# Substitutions in a minibinder for a platypus C-type lectin domain

The target was C-type lectin domain family 2 member L-like isoform X1, from Ornithorhynchus anatinus.

Target sequence: MQQPSESRGEKGWGKGIAGLRARCPTCPSEPCPSDAWQYHHRKCYFLSEDQGEWTEGQQSCSSQGASLAVIEDERELATLRKLMFKKECWIGLRKNERYFFWVNGTKLDSKRFQVSDHADCAYITPSTVSTSSCEMRRNWICSCRPFHSSKPIL

Starting minibinder sequence: GILKIILKLIPLVMKAAQDGKISKEEAANILQALLMTAYEEADPMSPETQAVAERIRTSEEILYKEIKAEKAQ

A model of the two together, with the target as the first chain:
Amino acid sequence: MQQPSESRGEKGWGKGIAGLRARCPTCPSEPCPSDAWQYHHRKCYFLSEDQGEWTEGQQSCSSQGASLAVIEDERELATLRKLMFKKECWIGLRKNERYFFWVNGTKLDSKRFQVSDHADCAYITPSTVSTSSCEMRRNWICSCRPFHSSKPIL
Amino acid sequence: GILKIILKLIPLVMKAAQDGKISKEEAANILQALLMTAYEEADPMSPETQAVAERIRTSEEILYKEIKAEKAQ
Repeated sequence: MQQPSESRGEKGWGKGIAGLRARCPTCPSEPCPSDAWQYHHRKCYFLSEDQGEWTEGQQSCSSQGASLAVIEDERELATLRKLMFKKECWIGLRKNERYFFWVNGTKLDSKRFQVSDHADCAYITPSTVSTSSCEMRRNWICSCRPFHSSKPIL
Repeated sequence: GILKIILKLIPLVMKAAQDGKISKEEAANILQALLMTAYEEADPMSPETQAVAERIRTSEEILYKEIKAEKAQ
């Protein structure tokens, strides 16, 4: 069943190129926990302004119904690097014994996603994904699914 | 350029912390500012910037281990 297509005119992304980009139609749902979150590729992301240890970052994300970012592919990684710009940020990847696990329980597939260090907690930099002591203080990125699933309008 | 200046400043910051002229927390904050400056003023993707960033991270790790050890007393 197709949803009717209707433009309702809402400006939520920019003012410098009005008229060159279509406005977002009236969205059927609010996608992210608050205005501080950014919506990209059907996920919500939050870049902390504060720095903290890895576990502090995870606790902060959890308090907002999210987790430290789980990165599923290279496109998502590239998006996060743009969002973090001039920072180094914890992500939701940590070594448990011999292997790295994402905070959702998924084991890291080293063939798809390379981590360049021998320490326990992973963070992203402008150029790489690295690891360090979990007690170092860094900014962090949270991610979660949108609260209301939206289907693309075709 | 800016990366050479930063490389010269790293050991000076570490020595100042070792000599007690600044605290280890202050030294870590200065190193973080140098890292942010490298990313702002140079190409974050260049091998030269990456090497400077790694030197800073190594120095910060030393400082955080020392701070942690002092607090565990």

All structures and binding outcomes described here were computed, and none was measured.

## P44K and E60D

Together, P44K and E60D were predicted to destabilize the complex severely. The binder's loop residue P44 had rested against target P126, and E60, in helix 3, against target M136. The new design could not be placed reliably on the target, so neither substitution could be singled out.

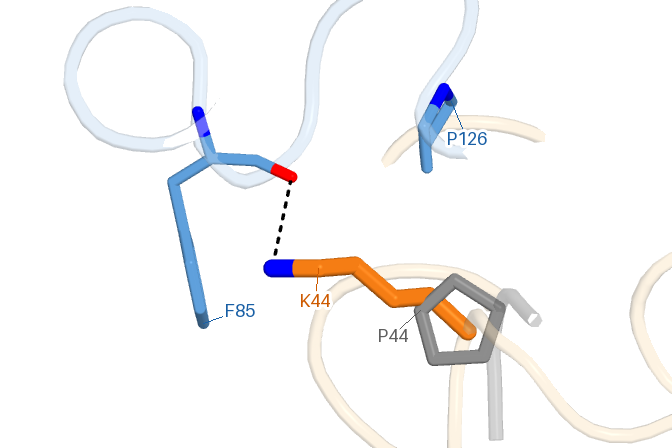
P44K near target F85 and P126, with the old side chain in gray, the new one in orange and target residues in blue. Throughout, dashed lines are the polar contacts of just the one model drawn; the text follows the consensus of the predictions, so the two can differ.

## R55S and E60K

With R55S and E60K in helix 3, predicted affinity rose sharply. Position 55 had no lasting contact before or after, and K60 only grazed target Q51, M136 and R137. Elsewhere, binder Q32 gained a hydrogen bond to target Q51 and binder K68 a salt bridge to target E53, while binder Q50 loosened from target S127. This design became the parent sequence.

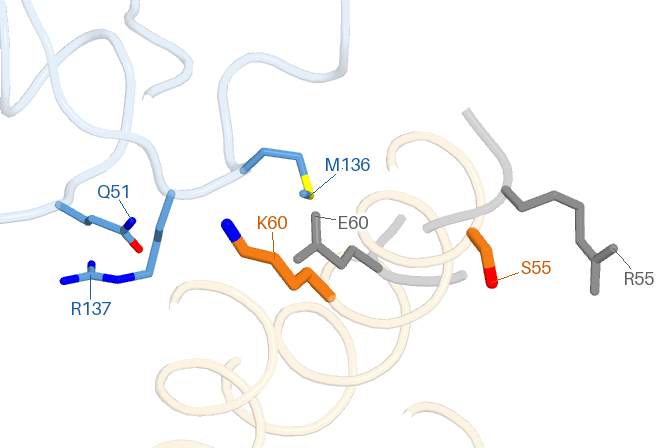
E60K and R55S, with target Q51, M136 and R137.

## E40D and Y64R

E40D and Y64R made the modelled interaction much weaker. In helix 2, D40 preserved the salt bridge to target K86. In helix 3, R64 still lay against target M136 and R137, adding a salt bridge to target E53 and a hydrogen bond to the backbone of target E135. Repulsion from R137 may have outweighed these gains, and binder Q32 also lost hold of target Q51.

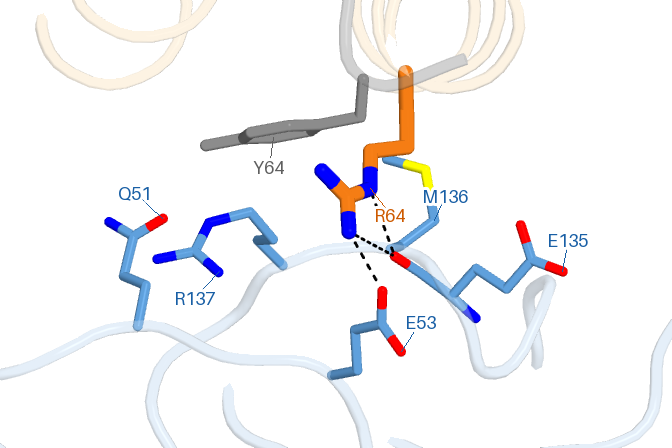
Y64R among target Q51, E53, E135, M136 and R137.

## K60E

The reversion K60E had a strongly negative predicted effect. E60 merely brushed target M136, and although binder E61 regained a hydrogen bond to target S133, the bridge from binder K68 to target E53 disappeared. Since S55 remained, this isolated the value of K60, which perhaps acted by helping helix 3 settle with K68 near its partner.

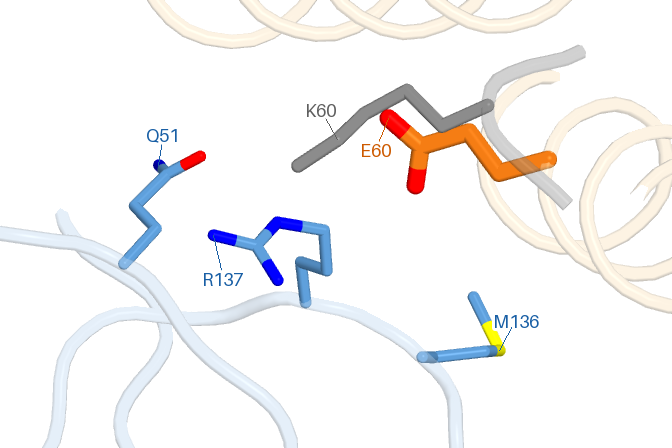
K60E beside target Q51, M136 and R137.

## Y39D

Predicted affinity fell steeply with Y39D in helix 2. The tyrosine had nestled against target K86, E88 and P126 and formed a hydrogen bond with E88. Aspartate yielded no dependable binding geometry, plausibly because it was too short to fill the site and brought negative charge toward E88.

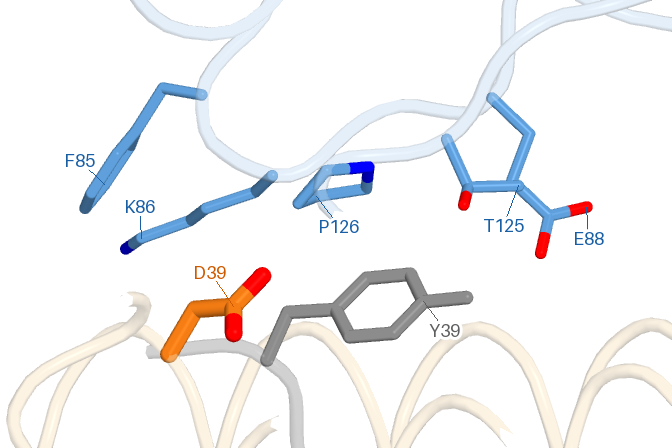
Y39D with target F85, K86, E88, T125 and P126.

## Y39L

Y39L was predicted to destabilize the complex greatly, leaving the binder's placement uncertain. Leucine offered neither a flat ring nor a side-chain hydrogen bond to target E88, which suggested that hydrophobicity alone was insufficient here.

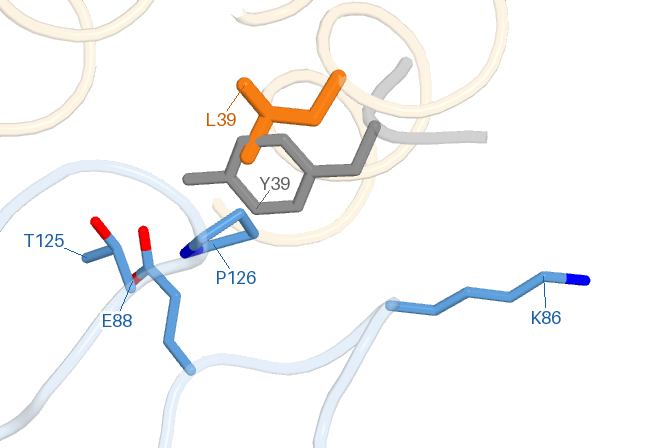
Y39L with target K86, E88, T125 and P126.

## Y39R and E41Q

The predicted effect of Y39R with E41Q was strongly negative. R39 kept the tyrosine's neighbours and formed a salt bridge to target E88, while position 41 made no persistent contact in either form. However, the binder shifted, pulling its Q32 away from target Q51 and its L35 away from target E88. The new charge pair apparently did not compensate for the altered fit.

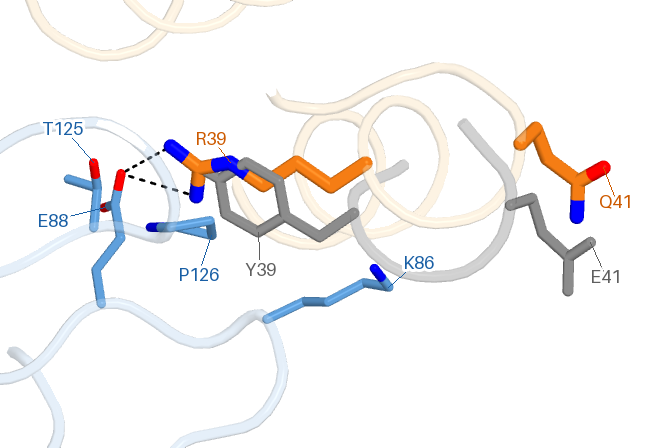
Y39R and E41Q, with target K86, E88, T125 and P126.

## Y39H and Q50N

Y39H and Q50N left predicted affinity essentially unchanged. H39 reproduced the tyrosine's packing and hydrogen bond to target E88, and also bonded to the backbone of target K86. In helix 3, N50 gave up a faint contact with target S127. An aromatic ring able to donate a hydrogen bond thus seemed to suit position 39, although the parent sequence was retained.

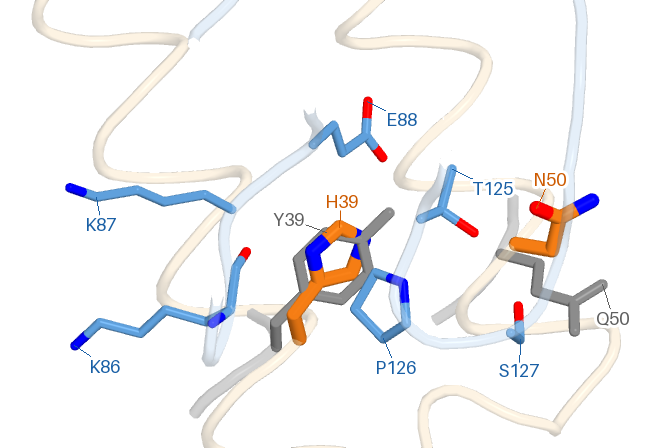
Y39H and Q50N near target K86, E88, P126 and S127.

## Q32S and K68R

With Q32S and K68R, the modelled interaction weakened considerably. The shorter S32, in helix 2, lost the hydrogen bond to target Q51. R68, in helix 3, still touched target E135 but lacked the lysine's salt bridges to that residue and to target E53, despite having the same charge. Either loss could have been responsible.

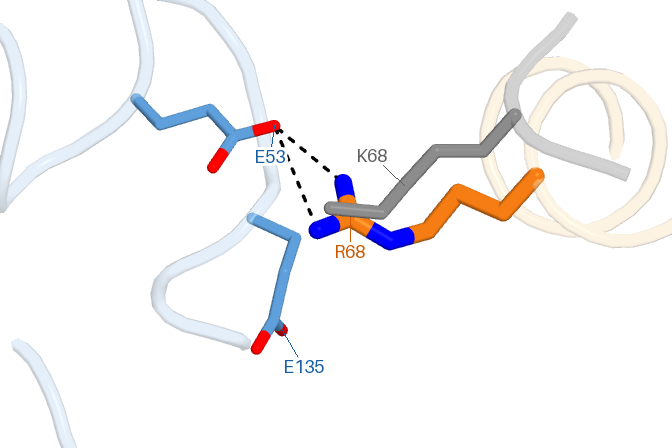
K68R beside target E53 and E135.

## A42G and K71E

A42G and K71E were predicted to stabilize the complex. Neither loop position 42 nor position 71 in helix 3 engaged the target consistently, before or after. Binder R57 lost a hydrogen bond to target Y123, and binder K68 its bridge to target E135, so the contacts did not explain the gain. Both substitutions entered the parent sequence.

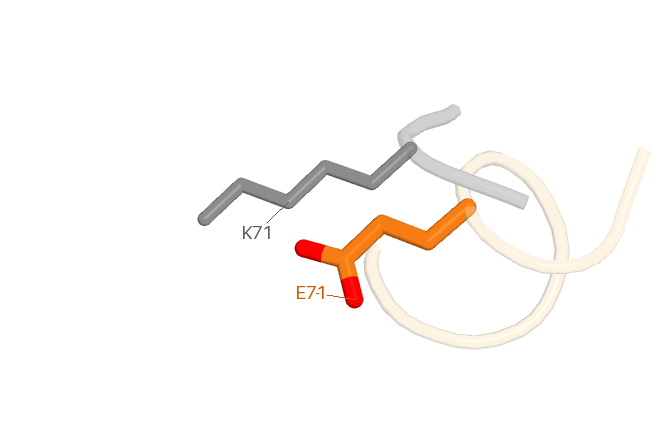
K71E, with no target residue near enough to be drawn.

## E40S and K60I

E40S with K60I lowered predicted affinity substantially. E40 had leaned on target K86, which serine scarcely reached. I60 kept a glancing contact with target M136 but none with target Q51 or R137. The result agreed with the earlier preference for K60, though the two effects were not separated.

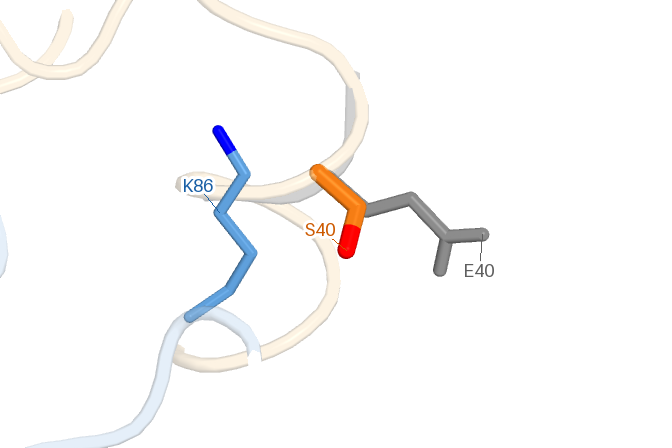
E40S beside target K86.

## E40W and R57N

E40W and R57N had a large negative predicted effect, and no well-defined complex emerged. In the parent sequence, R57 of helix 3 had lain against target Y123 and formed a salt bridge with target E88, which neutral asparagine could not replace. Bulky tryptophan in place of the acid beside target K86 may also have contributed.

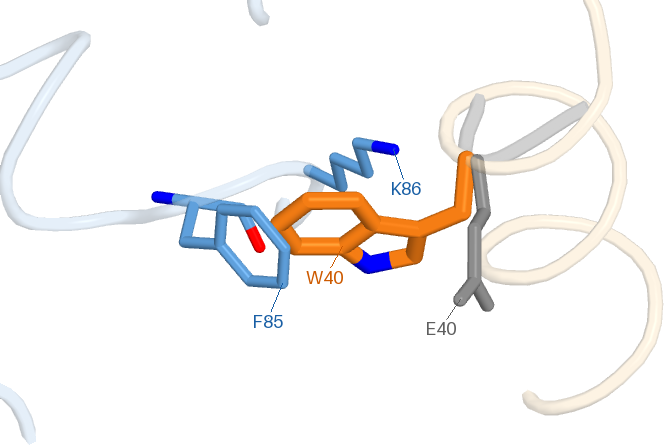
E40W laid onto the parent's pose, near target F85 and K86.

## Q32R and Y39S

Combining Q32R and Y39S made the modelled interaction far weaker, with no reliable docking arrangement. The replaced side chains had formed hydrogen bonds to target Q51 and E88, respectively. Loss of the ring at position 39 was a likely cause, but this design could not apportion the effect.

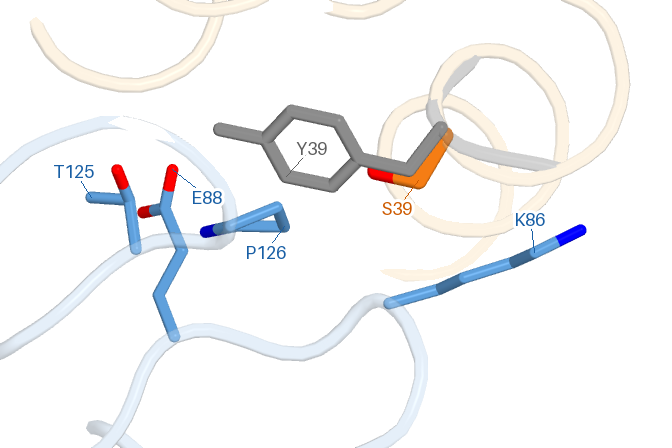
Y39S laid onto the parent's pose, with target K86, E88, T125 and P126.

## L35Y

L35Y, in helix 2, was predicted to destabilize the complex markedly. Leucine had sat against target E88, whereas the tyrosine design found no convincing placement. The larger side chain may have crowded a site already shared with binder Y39 and R57.

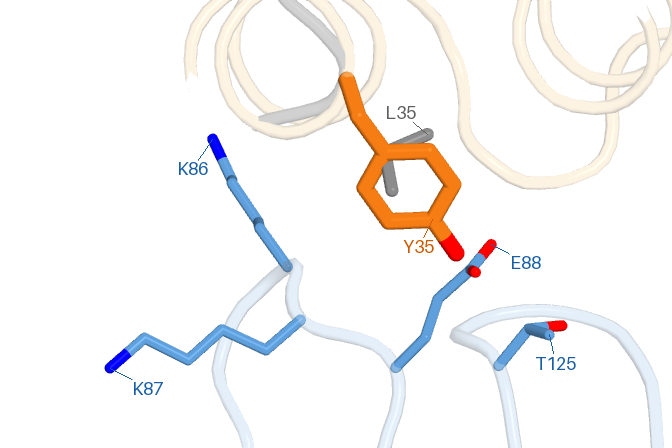
L35Y laid onto the parent's pose, near target K86, K87, E88 and T125.

## Q32R

With Q32R alone, predicted affinity fell sharply and the binding geometry became uncertain, even with Y39 intact. Glutamine had touched target Q51 and formed a hydrogen bond with it. Arginine may have been too long for that role, or repelled by nearby target K87.

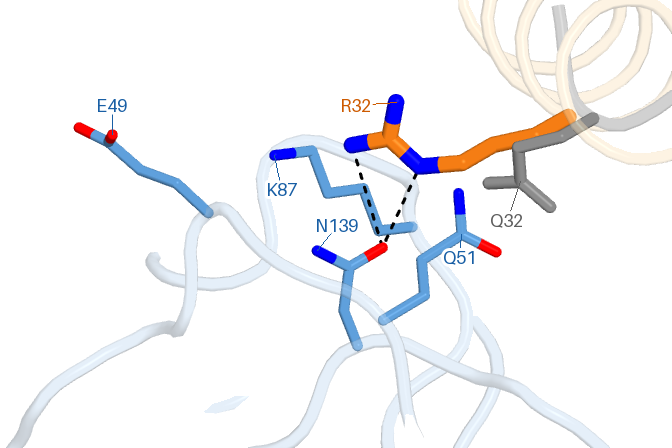
Q32R among target E49, Q51, K87 and N139.

## M36E

M36E, in helix 2, strengthened the modelled interaction. Methionine had only skimmed target K86 and K87, whereas glutamate settled against the former and made a salt bridge with the latter. Complementing these lysines with an acid probably accounted for the gain, and E36 joined the parent sequence.

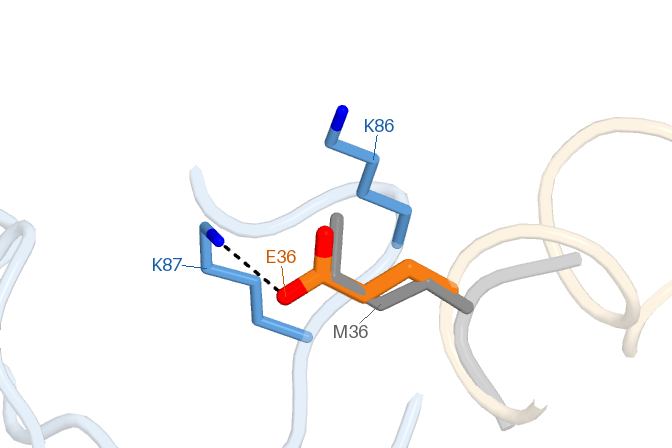
M36E beside target K86 and K87.

## E36Q and E40R

The predicted effect of E36Q with E40R was strongly negative. Q36 touched target K87 but lost the salt bridge. E40 had contacted target F85 and bridged to target K86, whereas R40 hardly met K86. Neutralizing one acid and reversing the other's charge presumably removed the attraction to this basic patch.

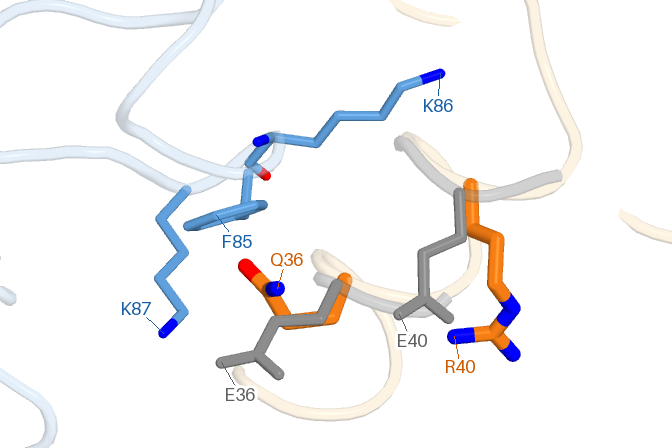
E36Q and E40R, with target F85, K86 and K87.

## The resulting design

The best design carried M36E, A42G, R55S, E60K and K71E. Its predicted affinity was far above that of the starting sequence, and its interface was modelled with confidence.

Final sequence: GILKIILKLIPLVMKAAQDGKISKEEAANILQALLETAYEEGDPMSPETQAVAESIRTSKEILYKEIKAEEAQ

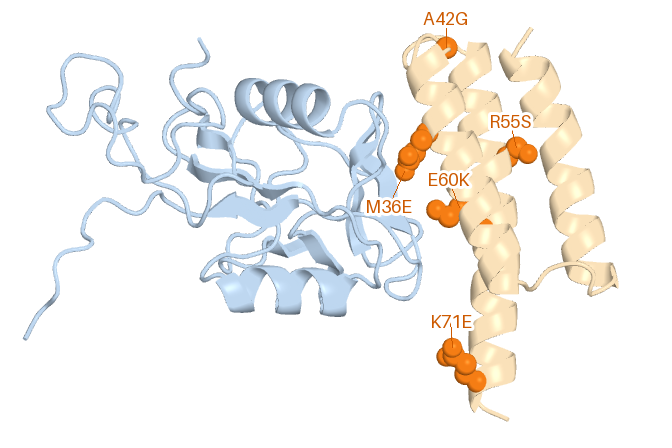
The whole final complex, with the target in pale blue, the binder in pale orange and side chains that differ from the start as orange spheres.

## What the predictions favored

The predictions favored a binder that surrounded target E88 with leucine at 35, a hydrogen-bonding aromatic ring at 39 and arginine at 57. Tyrosine served at 39, and histidine appeared to be tolerated. Glutamates at 36 and 40 complemented target K87 and K86, glutamine at 32 met target Q51, and lysine at 68 paired with target E53. Lysine was preferred at 60 despite its slight direct contact. Binder P44 and M45 covered target P126 and S127, while binder E61 and Y64 lay against target M136.

Single substitutions argued against aspartate or leucine at 39, tyrosine at 35, arginine at 32 and glutamate at 60. Paired substitutions suggested, less directly, avoiding the loss of the acids facing the target's lysines, the replacement of binder R57 or K68, and a positive charge at 64 beside target R137.